Researcher: The target is a DUF6894 domain-containing protein from Bradyrhizobium: MAQVYFHCSNSEGARIDQRGLAVGNLAEARDHAARVVQSLITAQGPEDWRDWTLHASDDLDVEIFALPFSSVLGKPH

The starting design is an 84-residue minibinder: NLKLKFLKYHYQIVLHMMLYLNEQGEPDKELEQLVQEWRTAIKSGKASDKEIAELGAKSEKMRKKHPHAYDEAMKMMAEIEANQ

Here is the predicted structure of the unmutated complex.
Amino acid sequence: MAQVYFHCSNSEGARIDQRGLAVGNLAEARDHAARVVQSLITAQGPEDWRDWTLHASDDLDVEIFALPFSSVLGKPH
Amino acid sequence: NLKLKFLKYHYQIVLHMMLYLNEQGEPDKELEQLVQEWRTAIKSGKASDKEIAELGAKSEKMRKKHPHAYDEAMKMMAEIEANQ
């Protein structure tokens, strides 16, 4: 198990994940990351999110993967 | 801190190997324990060169035991770098 934090940022701002999620594998972390990004886009509109990136990192600030918001924008759903 | 960056780099490799093996349904308890040992060394800030060498030897054992997981971990490391 690993505790993973899903921080979002761009060159000017950041949204810090203070809670995190315990995951057993990469698929769980990736699925949650996609849900976080979609939720933000849906709830707050798609406006200037395209330069934002989700950085999935552990509690030691070691990056596990990154998910650019642009890779989610424009997808069917 | 170069020593901290060195420790985190090697920790990142074994962490990815563990997560990959868990996803494949092939968890390795020795690898999970090694991940925790690397975490302890990083959090302490005081791991000796001897302790780090012992962690490195255990990590090499895991890389030889799980060569495909190691290859996949290195792919993930490269993808992280490419997406910066």
């Amino acid at each position: 198990m690993a505790q993973v934090y899903f921080h979002c940022s761009n060159s000017e701002g950041a949204r810090i994940d203070q809670r995190g999620l315990a995951v057993g594998n990469l698929a769980e972390a990736r699925d949650h990351a996609a849900r976080v990004v979609q939720s933000l886009i849906t709830a707050q509109g798609p406006e200037d999110w395209r330069d934002w990136t989700l950085h999935a990192s552990d509690d030691l600030d070691v990056e596990i993967f990154a998910l650019p918001f642009s890779s989610v924008l424009g997808k069917p759903h | 801190n170069l020593k901290l960056k060195f420790l985190k780099y090697h920790y990142q490799i074994v962490l990815h190997m563990m997560l990959y093996l868990n996803e494949q349904g092939e968890p390795d308890k020795e690898l999970e324990q090694l991940v925790q040992e690397w975490r302890t060394a990083i959090k302490s800030g005081k791991a000796s060169d001897k302790e780090i060498a012992e962690l490195g030897a255990k990590s090499e054992k895991m890389r030889k035991k799980h060569p495909h997981a190691y290859d996949e971990a290195m792919k993930m490391m490269a993808e992280i770098e490419a997406n910066q």

Where does it sit?

Modeller: Binder helix 1 lies across target residues 24–27 and 58–64. Helix 2 meets the target's D58, D59 and L60, and helix 4 reaches its E63, I64 and F65. Nothing here is assayed: all structures and effects on binding are model predictions.

Researcher: Each step makes substitutions in the parent, the best binder so far. Where does E51D land relative to it?

Modeller: On par, by prediction. Neither acid at this helix 3 position keeps a steady target contact, so the parent stays.

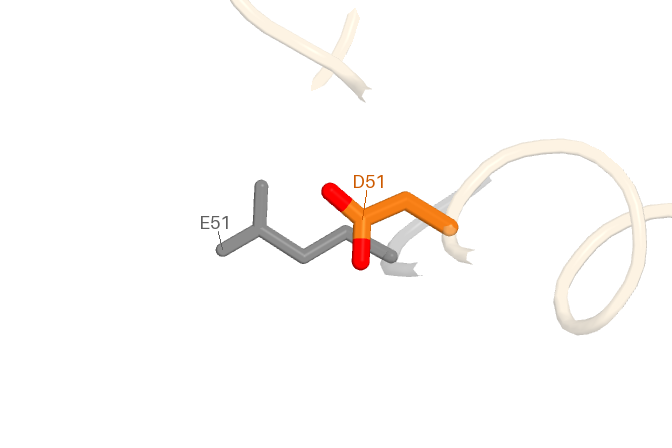
E51D, with no target residue near enough to draw; close-ups show old side chains gray, new ones orange and target residues blue. These views use one predicted model apiece and draw its polar contacts as dashes; the text counts only contacts that most of the models share.

Researcher: Is R39K likely to hurt the interaction?

Modeller: Yes, it likely does. On helix 2, arginine forms salt bridges to target D58 and D59, while lysine keeps only the one to D59. Both touch target L60, but arginine's broad guanidinium group probably spans two acids better.

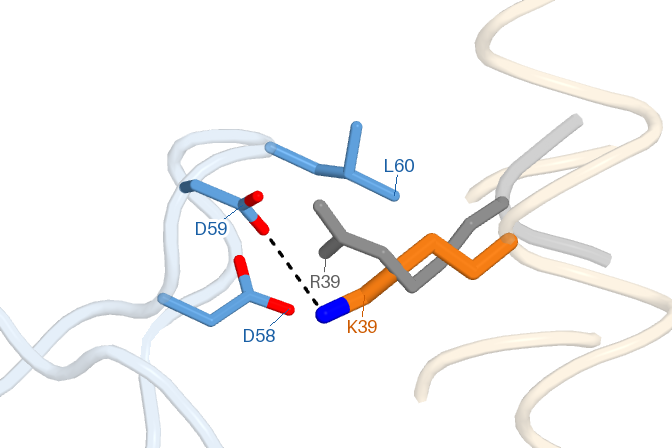
R39K with target D58, D59 and L60.

Researcher: How does binding shift with L15V?

Modeller: Downward, in the model. Leucine on helix 1 rests against target I64, and valine seems too short to reach it. Binder L19 also loses target L26.

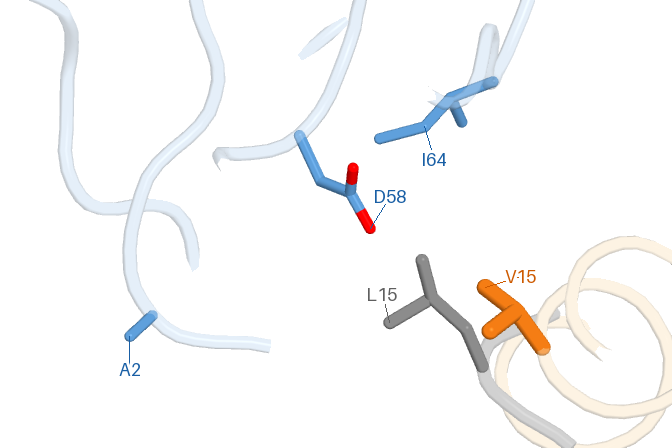
L15V with target A2, D58 and I64.

Researcher: Where does I80V land?

Modeller: Level with the parent in predicted binding, so it isn't kept. The smaller helix 4 side chain lets go of target I64 but retains E63 and F65, which apparently suffices.

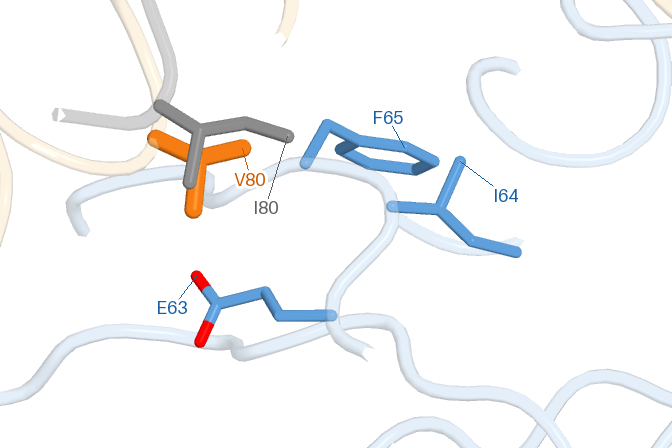
I80V with target E63, I64 and F65.

Researcher: Does P27E hurt?

Modeller: No, it should help, and it becomes the parent. Neither residue at this loop position steadily touches the target, but binder L19 gains target I64. Removing proline may let the neighboring helix settle differently.

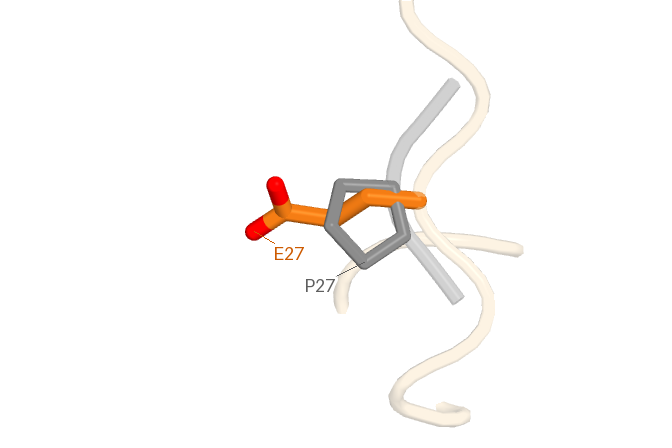
P27E, with no target residue near enough to draw.

Researcher: How does binding shift with N22E, E23Y and I80M together?

Modeller: Sharply downward, by prediction. On helix 1, position 22 loses its hydrogen bond to the target's G24 backbone, and position 23 goes from lying against target N25 and A27 to grazing A27. M80 misses target I64. The loosened helix 1 end is a plausible cause, though no substitution is isolated.

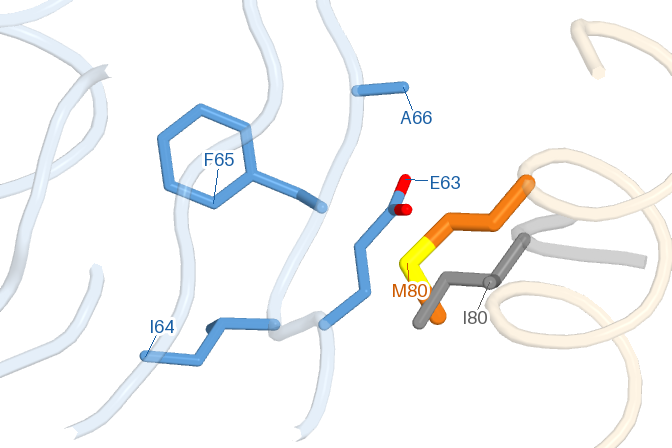
I80M with target E63, I64, F65 and A66.

Researcher: Where does the combination E23A, R39N and I80Y land?

Modeller: Below the parent, as modelled. A23 loses target A27, and Y80 trades target I64 and F65 for A66. Neutral N39 replaces two salt bridges with a hydrogen bond to target D59. Gains elsewhere, including a salt bridge from binder K43 to that aspartate, apparently don't compensate.

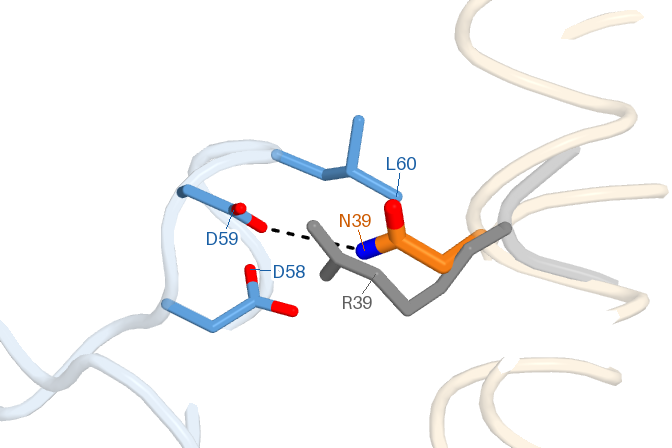
R39N with target D58, D59 and L60.

Researcher: Are K8D, Q12K and Y20F likely to hurt?

Modeller: Yes, the predicted loss is large. All lie on helix 1. Positions 8 and 12 lose hydrogen bonds to the target backbone at L60 and E63 respectively, and D8 brings negative charge toward an acidic loop. Position 20 loses only a faint touch on target L26. The blame can't be divided.

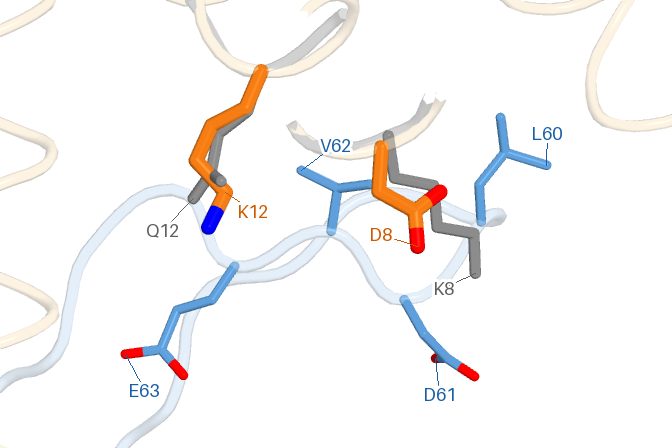
Q12K and K8D with target L60, D61, V62 and E63.

Researcher: How does binding shift with M76I?

Modeller: The model puts it lower. Methionine reaches from helix 4 to target F65, whereas shorter, branched isoleucine only brushes target L26 and I64. Binder L19 loses both of those too, suggesting a disturbed hydrophobic cluster.

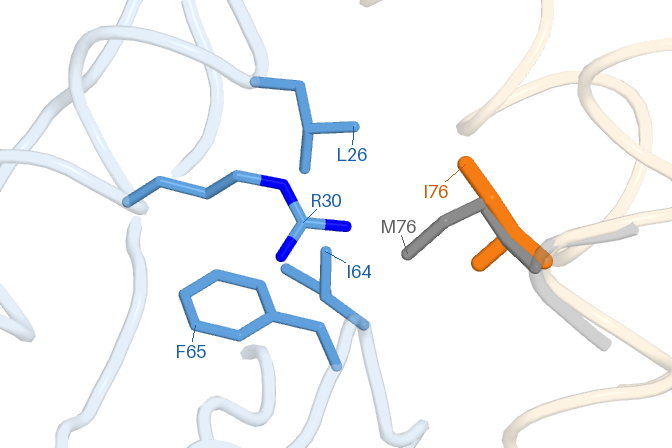
M76I with target L26, R30, I64 and F65.

Researcher: Where do E23D, W38Y and G56A land together?

Modeller: Above the parent in predicted binding, and all are carried forward. The shorter D23 hydrogen-bonds to the backbone of target L26 and A27, and a carboxylate suits the exposed amides at a helix's start. Binder L19 gains a backbone hydrogen bond to target L26, while binder H16 loses target I64. Positions 38 and 56, on helices 2 and 3, have no steady target contact but could help the fold, so D23 can't take sole credit.

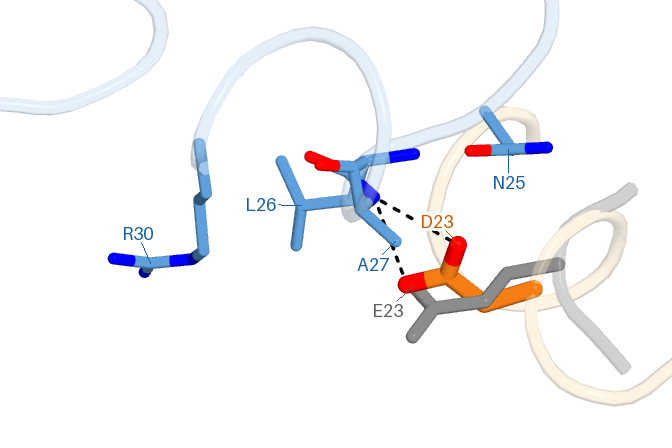
E23D with target N25, L26, A27 and R30.

Researcher: Do Y11H, L19F and K43Y hurt?

Modeller: Yes, severely, in the prediction. On helix 1, H11 keeps the hydrogen bond to target D58 but loses V62, while F19 adds target A2 and V23 and loses its backbone bond to L26. Y43, on helix 2, gains a hydrogen bond to target D59. Binder K8 and Q12 lose their bonds to the target backbone, so the set may unseat helix 1 despite the new contacts.

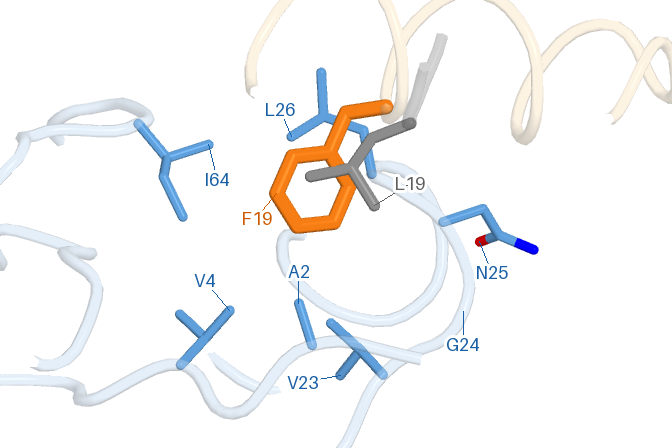
L19F with target A2, V23, N25, L26 and I64.

Researcher: How does binding shift with Q12D, L15F and D23E?

Modeller: Far downward, as computed. In the parent, these positions hold target V62 and E63, D58 and I64, and residues 25–27, respectively. The variant has no reliable placement on the target, so contacts can't explain the loss.

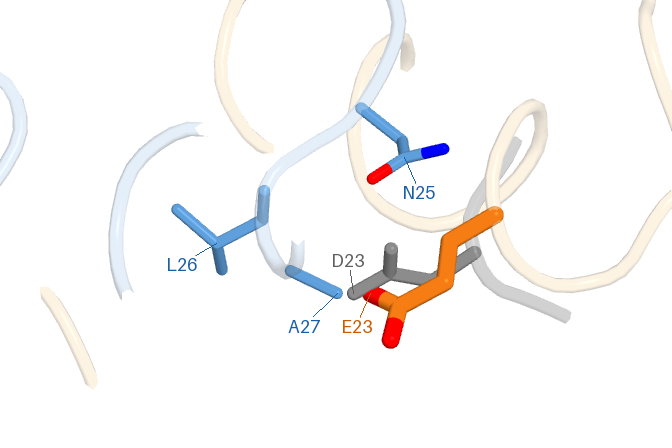
D23E with target N25, L26 and A27.

Researcher: Where does Y9K land?

Modeller: About even, by prediction, and the parent stands. Although on helix 1, position 9 holds no lasting target contact with either side chain.

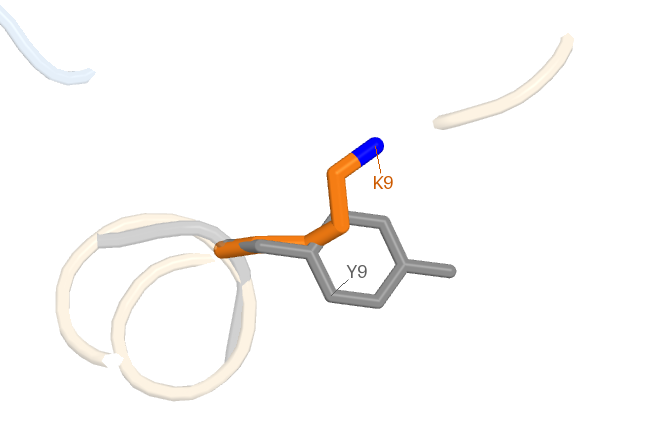
Y9K, with no target residue near enough to draw.

Researcher: Is H16I likely to hurt?

Modeller: No, it should help, and it joins the parent. Histidine at this helix 1 position touches target L26, while isoleucine sits against target I64, plausibly a better hydrophobic match. Binder M76 moves from target F65 to L26, and binder L19 gives up target I64.

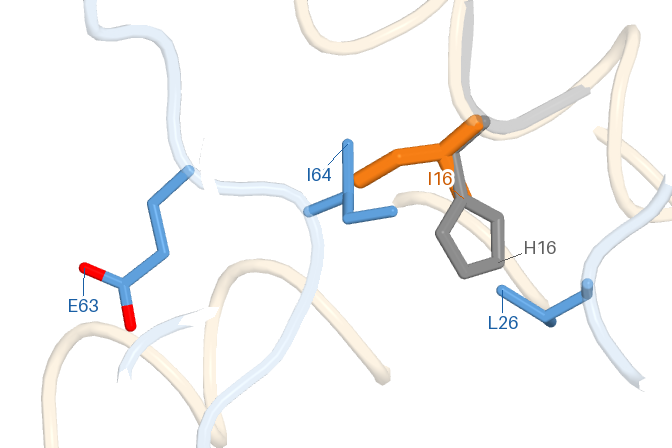
H16I with target L26, E63 and I64.

Researcher: How does binding shift with Q12A, L19V and N22T?

Modeller: Steeply down in the model, with no dependable bound arrangement. The parent's residues there hydrogen-bond to the target backbone at E63, L26 and G24, respectively. Changing all three may remove too much support, but which matters most is unresolved.

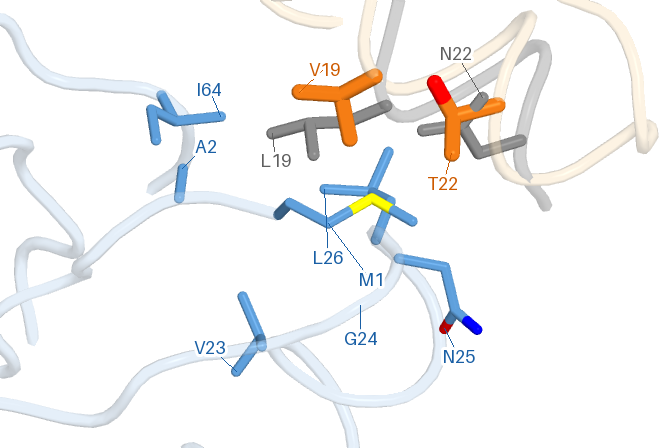
L19V and N22T with target V23, G24, N25, L26 and I64.

Researcher: Where does L19E land?

Modeller: Below the parent, by prediction. Leucine nestles against target N25 and L26, but glutamate touches only target M1, and binder L15 loses target D58 and I64. A charge probably fits poorly in this largely nonpolar spot.

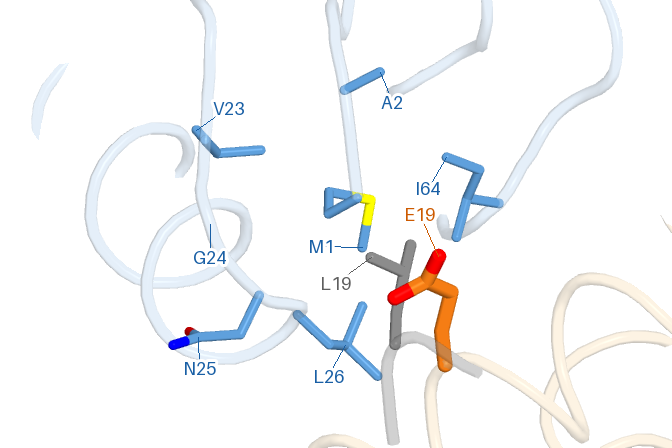
L19E with target M1, N25, L26 and I64.

Researcher: Do L15E, M76Y and N83A hurt?

Modeller: No, binding probably stays the same, so they aren't kept. E15 still reaches target I64 but puts like charge beside target D58, which loses its salt bridge to binder R39. On helix 4, Y76 adds target F65 and a hydrogen bond to target R30, while A83 loosens contact with target A66. Gains and losses may cancel.

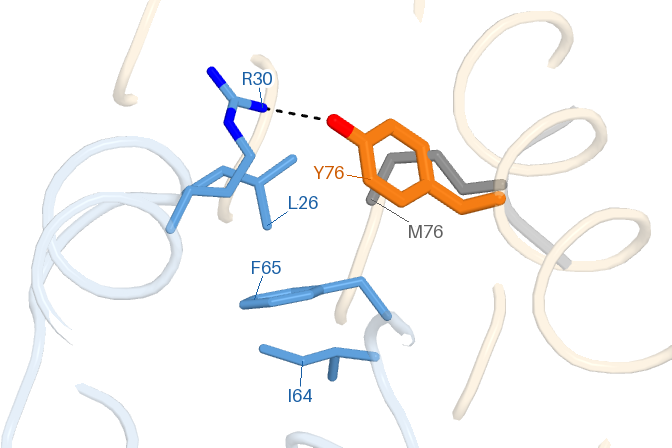
M76Y with target L26, R30, I64 and F65.

Researcher: Which design comes out best overall?

Modeller: The one carrying H16I, E23D, P27E, W38Y and G56A. It is predicted to bind far better than the start, with a confidently modelled interface: NLKLKFLKYHYQIVLIMMLYLNDQGEEDKELEQLVQEYRTAIKSGKASDKEIAELAAKSEKMRKKHPHAYDEAMKMMAEIEANQ

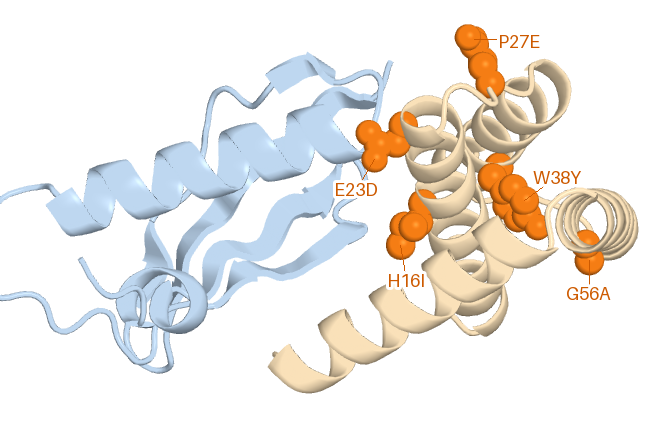
The final complex, target pale blue and binder pale orange, with side chains that differ from the start as orange spheres.

Researcher: What does this target want from a binder?

Modeller: The predictions favor hydrophobic side chains with enough reach around target L26 and I64: binder L15, I16, L19 and M76. Position 80 tolerates isoleucine or valine. For the target's acidic D58 and D59, they favor arginine at 39, with binder Y11 hydrogen-bonding to D58 and binder I42 and K43 covering target L60.

They also favor polar side chains that bond to the target backbone: binder K8, Q12, N22 and D23, although these are only changed in combinations.

They argue against valine at 15, glutamate at 19, lysine at 39 and isoleucine at 76, and for caution when replacing several helix 1 contacts at once. Away from the interface, the substitutions at 9 and 51 look neutral, yet glutamate is favored over proline at 27, so residues without target contacts can still matter.